The target is large ribosomal subunit protein uL22: MENKTAKAYLRYVRISPRKVQIVCDLIRGKDAGTAMAILMQTHKSASEPLQKLLKSAVANAENNFGMDPSKLVVSEVFATPGPILKRMMPRAQGRAYRINKRTSHVTLAVTEKA

The starting antibody Fv, with its heavy chain (HC) and light chain (LC) each numbered sequentially: VH: QVQLQESGPGLVKPSETLSLTCTVSGGSISSGFYYWGWIRQPPGKGLEWIGSIENGRDTKYNPSLKSRVTISVDTSKNQFSLKMNSMTAADTAVYYCARELLNTIGKYVLEENTFVDYWGQGTLVTVSS VL: QSALTQPPSVSGAPGQRVAISCTGSSANIGAGYSVHWYQQLPRTAPKLLIYGENNRPSGVPDRFSGSQSGTSASLVITGLQPEDEADYFCQSWDSSLSSQVFGTGTKVTVL

Every structure and every effect on binding described here is a computed prediction, not a measurement.

## Candidate 1: HC Gly32

The swap is proline in place of HC Gly32, a CDR-H1 residue that only grazes the target's Met36 and Lys55. For this swap, predicted binding is much higher, and the candidate becomes the reference for comparison.

Proline packs against Met36. Its ring offers a nonpolar surface that glycine lacks, and it may also stiffen the loop in a useful shape.

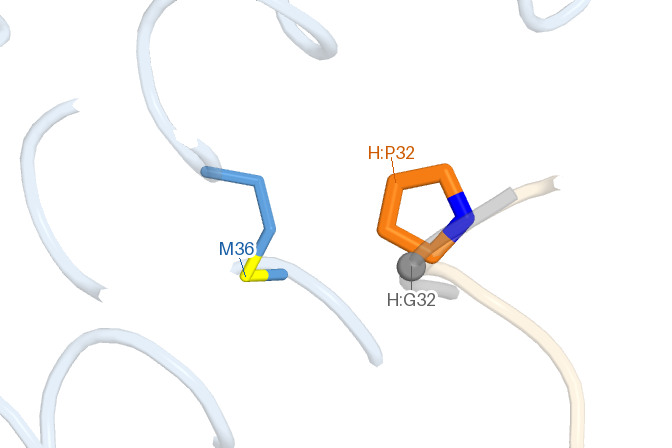
Proline in place of HC Gly32 beside target Met36, with the old side chain gray, the new one orange and the target blue. In every panel, a dashed line is a polar contact in that particular model; some don't hold up in repeat predictions, and the text doesn't count them.

## Candidate 2: HC Phe33 and Leu101

Tyrosine goes in place of HC Phe33, and histidine in place of HC Leu101. The phenylalanine rests on the target's Ala32, Gly33, Met36, Leu54, Lys55 and Val58, while the leucine, in CDR-H3, meets Ala59. According to the structural model, the pair decreases binding, so neither is kept.

Tyrosine hydrogen-bonds to the backbone of target Gly33 and reaches Pro69, but leaves Leu54 and Lys55. Histidine keeps Ala59 and hydrogen-bonds to Asn63, while HC Arg57 loses its bond to target Gln51. A hydroxyl may sit poorly in this largely nonpolar patch, though either swap could be responsible.

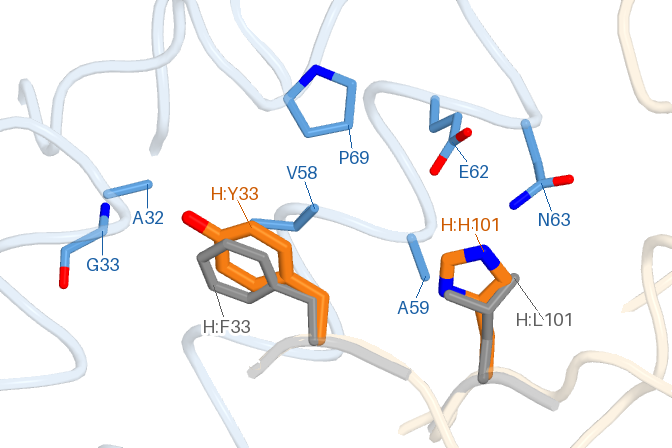
Tyrosine in place of HC Phe33 and histidine in place of HC Leu101, with target Ala32, Gly33, Val58, Ala59, Asn63 and Pro69.

## Candidate 3: LC Tyr51

Here phenylalanine stands in place of LC Tyr51, a framework residue that hydrogen-bonds to target Asn60 and Asn64 and lies against Asn63 and Asn64. The swap is predicted to be strongly unfavorable for binding and is dropped.

The ring keeps its packing, but the hydrogen bonds disappear with the hydroxyl. That suggests these asparagines need a polar partner, a loss that a salt bridge gained between HC Glu112 and target Lys52 does not offset.

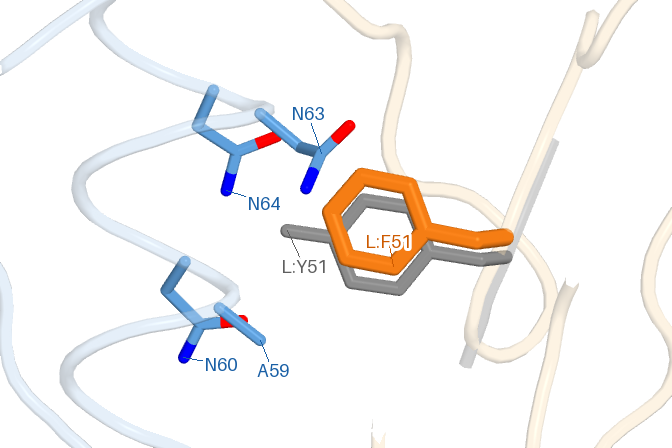
Phenylalanine in place of LC Tyr51, with target Ala59, Asn60, Asn63 and Asn64.

## Candidate 4: LC Arg56

This candidate has tyrosine in place of LC Arg56, which sits in CDR-L2 and just brushes target Asn64. With tyrosine here, modelled binding is higher, and the swap joins HC Pro32 in the reference.

The new side chain is just as marginal to Asn64, so the contacts do not explain the gain.

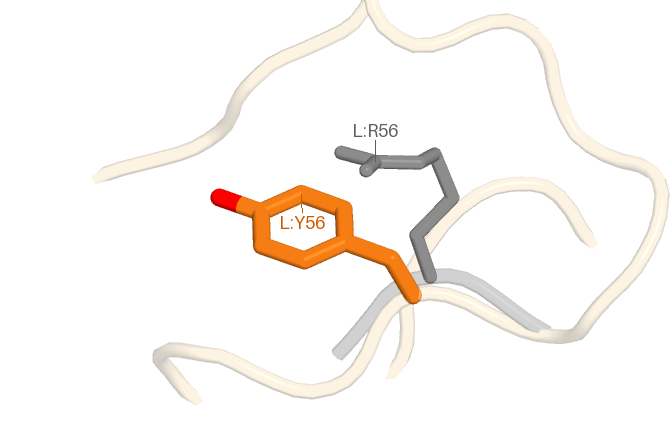
Tyrosine in place of LC Arg56, with no target residue close enough to be drawn.

## Candidate 5: HC Phe33 and Glu112

The swaps are leucine in place of HC Phe33 and tyrosine in place of HC Glu112. Phe33 covers the patch around target Met36 and Val58, while Glu112 has no consistent partner in this reference. The model predicts that the pair sharply decreases binding, and the reference stands.

No reliable bound arrangement emerges. Leucine may be a poor substitute for a broad, flat ring, but its effect cannot be separated from the tyrosine's.

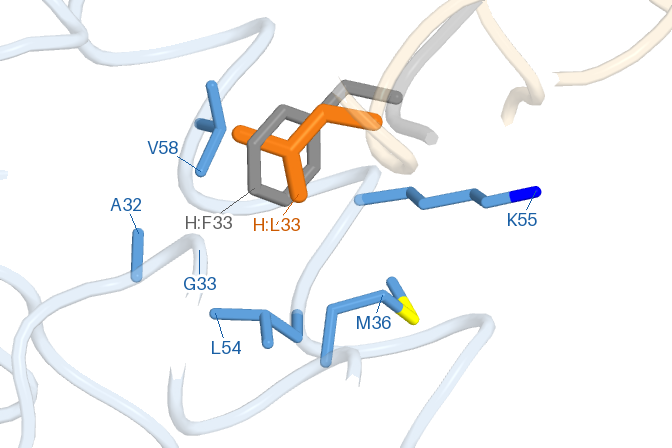
Leucine in place of HC Phe33, with target Ala32, Gly33, Met36, Leu54, Lys55 and Val58.

## Candidate 6: HC Leu102

Tyrosine goes in place of HC Leu102, which leans on target Lys52 and Lys55 from CDR-H3. The swap is computed to be about neutral for binding and is not carried forward.

Tyrosine lies against the same lysines. Their long hydrocarbon stems can probably accommodate either a ring or a branched side chain.

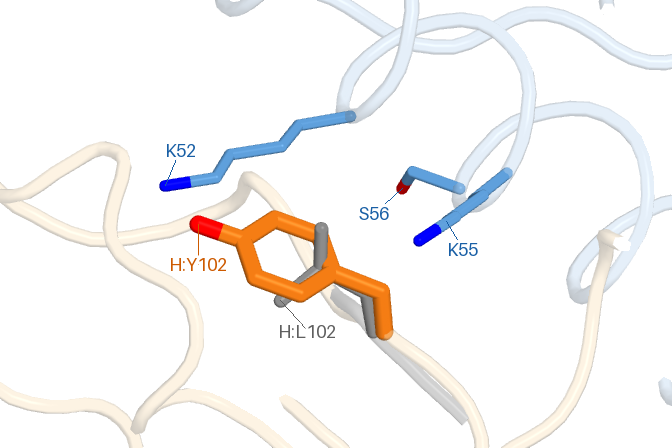
Tyrosine in place of HC Leu102, with target Lys52, Lys55 and Ser56.

## Candidate 7: HC Glu54 and Leu101

This candidate puts tyrosine in place of HC Glu54 and serine in place of HC Leu101. The glutamate, in CDR-H2, forms a salt bridge with target Lys55, and the leucine contacts Ala59. For the pair, predicted binding is higher, and both swaps enter the reference.

Tyrosine hydrogen-bonds to Lys55 and packs on both it and Met40, while serine only skims Ala59 and Asn63. HC Pro32 now reaches Met40 too, and HC Arg57 no longer holds its positive charge near Lys55. Added packing and reduced repulsion may outweigh the lost salt bridge, but neither swap can take the credit alone.

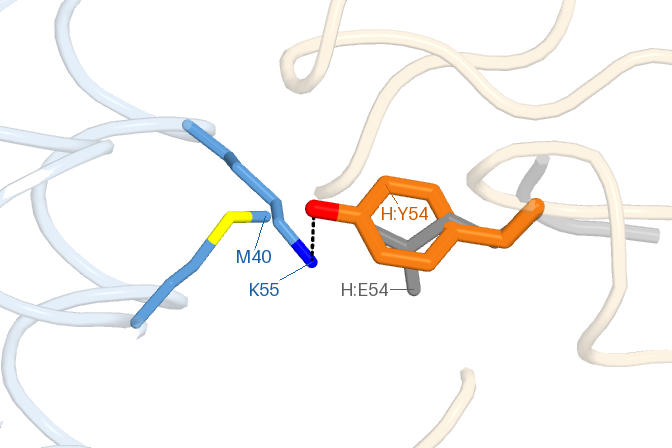
Tyrosine in place of HC Glu54, with target Met40 and Lys55.

## Candidate 8: HC Tyr108 and Thr114

Within CDR-H3, glycine goes in place of HC Tyr108 and serine in place of HC Thr114. The tyrosine rests on target Tyr12, and the threonine has no lasting target contact. According to the model, the pair leaves binding essentially unaffected, so the reference stays.

Glycine gives up Tyr12 and merely grazes Arg11, while serine finds no regular partner. The contact between the aromatic rings appears dispensable.

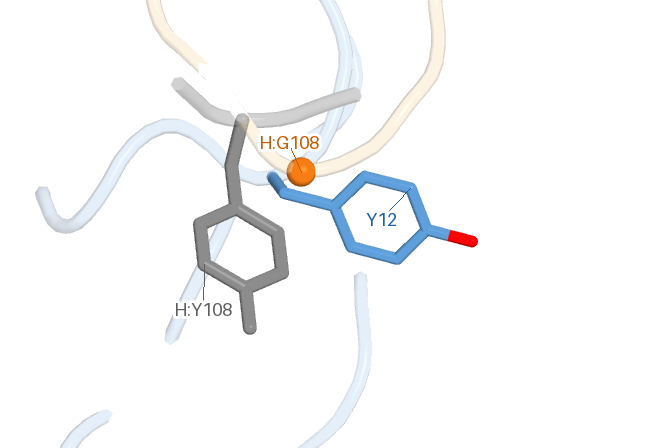
Glycine in place of HC Tyr108 near target Tyr12, with the old binder laid onto the new pose.

## Candidate 9: HC Leu102 and Ile105

The swaps are valine in place of HC Leu102 and alanine in place of HC Ile105. The leucine contacts target Lys52 and Lys55, and the isoleucine brushes the strand at Tyr9, Leu10 and Arg11. The pair is predicted to be roughly neutral for binding and is left behind.

Valine holds only Lys55, alanine makes no stable contact, and HC Tyr35 loses its hydrogen bond to Lys55. Full side-chain bulk seems unnecessary at these positions.

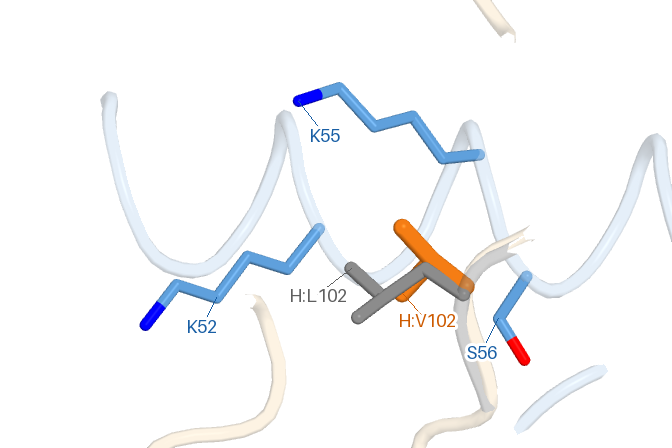
Valine in place of HC Leu102, with target Lys52, Lys55 and Ser56.

## Candidate 10: HC Phe33

Methionine goes in place of HC Phe33, whose ring spans target Ala32, Gly33, Met36, Leu54, Lys55 and Val58. For this swap, computed binding is far lower, and phenylalanine stays.

The model cannot place the antibody with confidence. Methionine is nonpolar and similar in size, so the patch probably needs a rigid, flat shape as well as hydrophobicity.

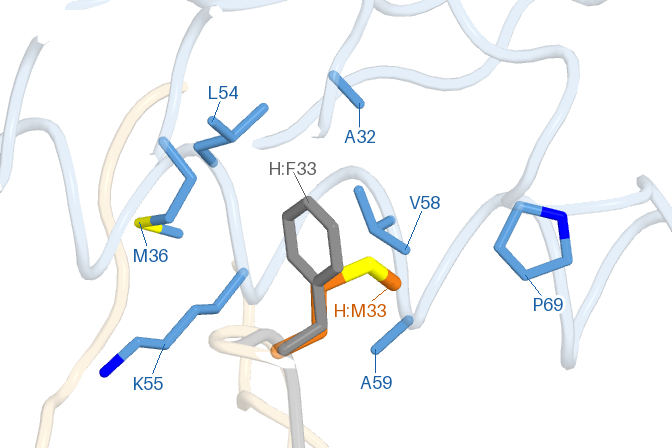
Methionine in place of HC Phe33, laid onto the earlier design's pose, with target Ala32, Met36, Leu54, Lys55 and Val58.

## Candidate 11: HC Phe33 and LC Tyr51

Methionine in place of HC Phe33 now comes with tryptophan in place of LC Tyr51. The old rings contact the target's Met36 patch and its asparagine cluster, respectively. The structural model has this pair greatly decreasing binding, and neither is kept.

Again there is no dependable pose. Methionine does this alone, so all we learn about tryptophan is that it offers no rescue.

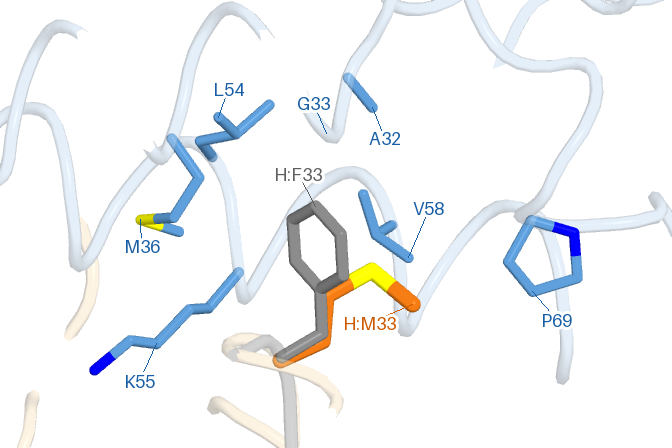
Methionine in place of HC Phe33, laid onto the earlier design's pose, with target Ala32, Gly33, Met36, Leu54, Lys55 and Val58.

## Candidate 12: HC Phe33

This time valine stands in place of HC Phe33, the ring lying across target Met36, Leu54, Val58 and their neighbors. Valine is predicted to be highly unfavorable for binding and is discarded.

It retains only Lys55, and HC Tyr54 loses contact with target Met40. Valine is probably too short to fill the space the ring leaves.

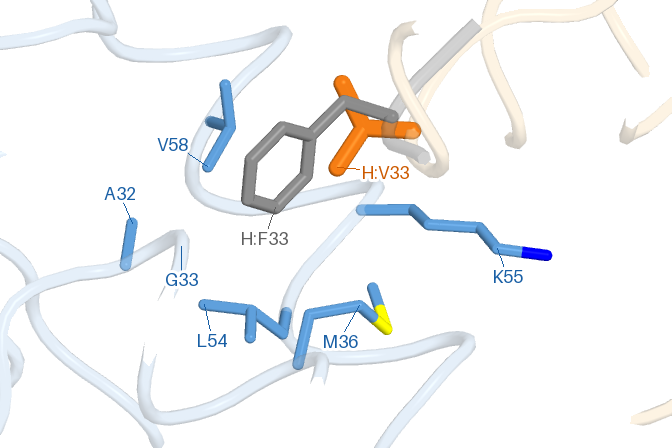
Valine in place of HC Phe33, with target Ala32, Gly33, Met36, Leu54, Lys55 and Val58.

## Candidate 13: HC Tyr34

Arginine goes in place of HC Tyr34, a CDR-H1 residue that hydrogen-bonds to target Glu62. With arginine, expected binding is much lower, so the reference is unchanged.

A salt bridge to Glu62 forms, but the antibody sits differently on the target. The tyrosine may help set the binding geometry in a way that a flexible, charged side chain cannot.

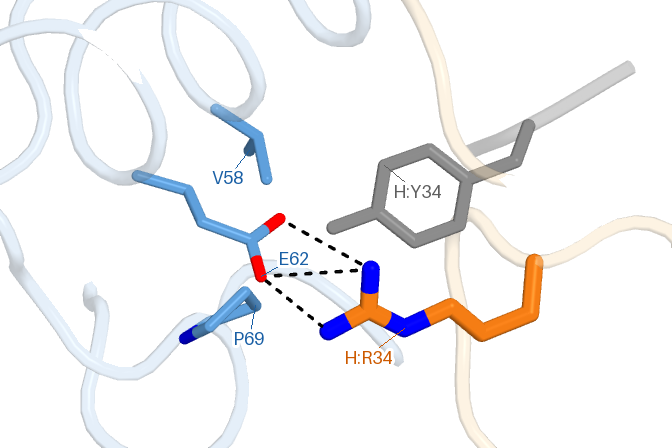
Arginine in place of HC Tyr34, with target Val58, Glu62 and Pro69.

## Candidate 14: HC Gly106 and LC Tyr51

The swaps are proline in place of HC Gly106 and tryptophan in place of LC Tyr51. The glycine, in CDR-H3, grazes target Arg11, and the tyrosine hydrogen-bonds to Asn60 and Asn64. According to the model, the pair decreases binding by a wide margin, and both are dropped.

Proline just brushes target Tyr9. Tryptophan packs on Ala59, Asn60 and Asn64 and keeps a hydrogen bond to Asn64, but loses the bond to Asn60 and the packing on Asn63. Those losses could explain the result, as could proline straining the loop.

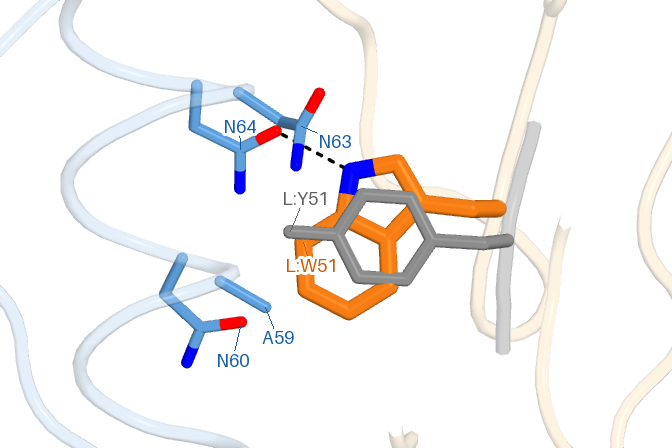
Tryptophan in place of LC Tyr51, with target Ala59, Asn60, Asn63 and Asn64.

## Candidate 15: HC Gly106

Asparagine goes in place of HC Gly106, at the fringe of target Arg11. The swap is modelled as about neutral for binding and is not kept.

Asparagine only skims target Leu10, Arg11 and Tyr12, presumably too lightly to matter.

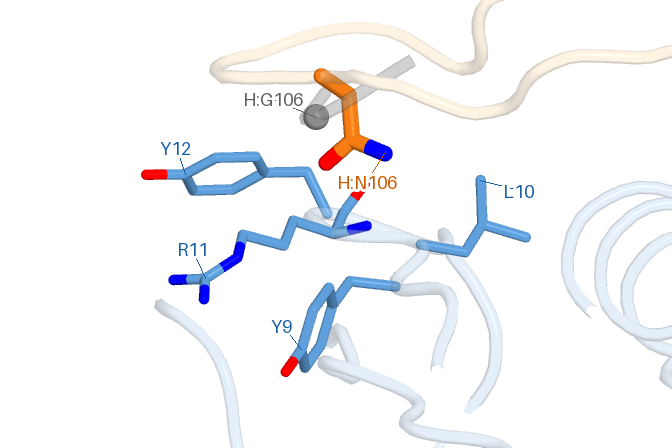
Asparagine in place of HC Gly106, with target Tyr9, Leu10, Arg11 and Tyr12.

## Candidate 16: HC Ser101

Here threonine stands in place of HC Ser101, which lightly touches target Ala59 and Asn63. For this swap, predicted binding is steady, and serine remains.

Threonine packs on Ala59 and HC Leu102 gains target Ser56, while HC Tyr54 loses Met40. These changes may cancel out, or each may count for little.

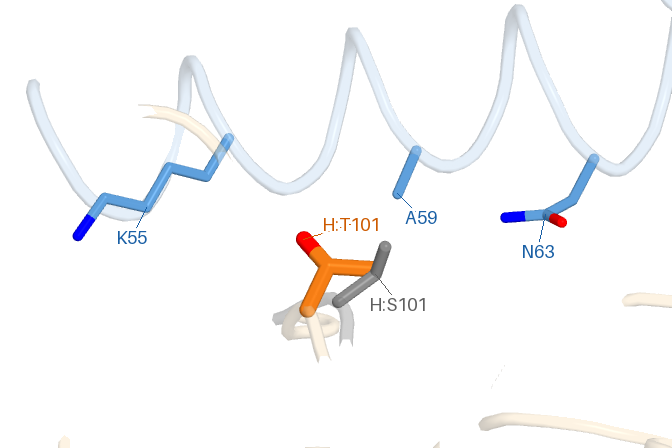
Threonine in place of HC Ser101, with target Lys55, Ala59 and Asn63.

## Candidate 17: HC Gly106

The swap is tyrosine in place of HC Gly106, which hardly reaches target Arg11. According to the structural model, it leaves binding about where it was, and the reference holds.

Even this large ring only grazes Arg11, which suggests the position lies outside the working interface.

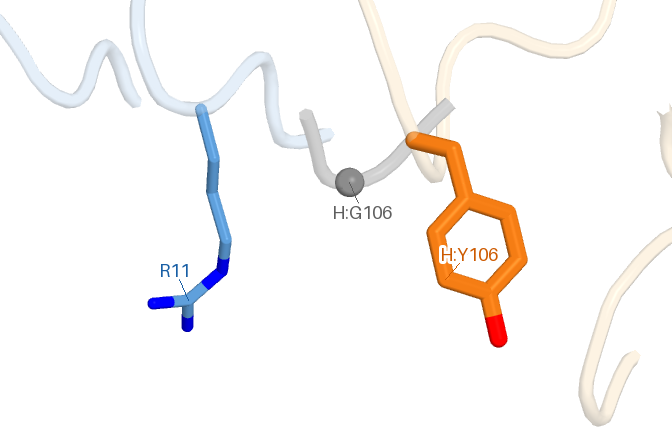
Tyrosine in place of HC Gly106, with target Arg11.

## The resulting design

The best design overall is candidate 7, carrying HC Pro32, Tyr54 and Ser101 with LC Tyr56. It is predicted to bind far better than the starting antibody, and its interface is modelled with confidence.

Its sequence is: VH: QVQLQESGPGLVKPSETLSLTCTVSGGSISSPFYYWGWIRQPPGKGLEWIGSIYNGRDTKYNPSLKSRVTISVDTSKNQFSLKMNSMTAADTAVYYCARESLNTIGKYVLEENTFVDYWGQGTLVTVSS VL: QSALTQPPSVSGAPGQRVAISCTGSSANIGAGYSVHWYQQLPRTAPKLLIYGENNYPSGVPDRFSGSQSGTSASLVITGLQPEDEADYFCQSWDSSLSSQVFGTGTKVTVL

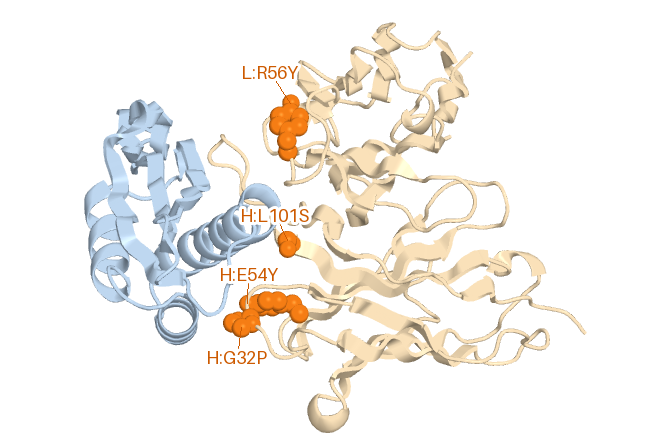
The whole final complex, with the target pale blue, the binder pale orange and the side chains that differ from the start as orange spheres.

## What this target wants

The predictions favor phenylalanine at HC 33, covering the helical patch around target Met36, Leu54 and Val58, with proline at HC 32 adding nonpolar contact beside it. They also favor tyrosine at HC 34, facing target Glu62, and at LC 51, where the hydroxyl serves target Asn60 and Asn64. Tyrosine at HC 54, against target Met40 and Lys55, is favored together with serine at HC 101. Tyrosine at LC 56 helps for reasons the contacts do not reveal.

The modelled interface also includes salt bridges from HC Arg99 to target Glu62 and from HC Glu112 to Lys52, and hydrogen bonds from HC Thr104 to target Tyr9 and Ser56, though no candidate isolates their value. HC 102, 105, 106, 108 and 114 tolerate some change without predicted gain.

The predictions argue against giving up the ring at HC 33, removing the hydroxyl at LC 51, or trading HC Tyr34 for arginine, however well its charge seems to match the target.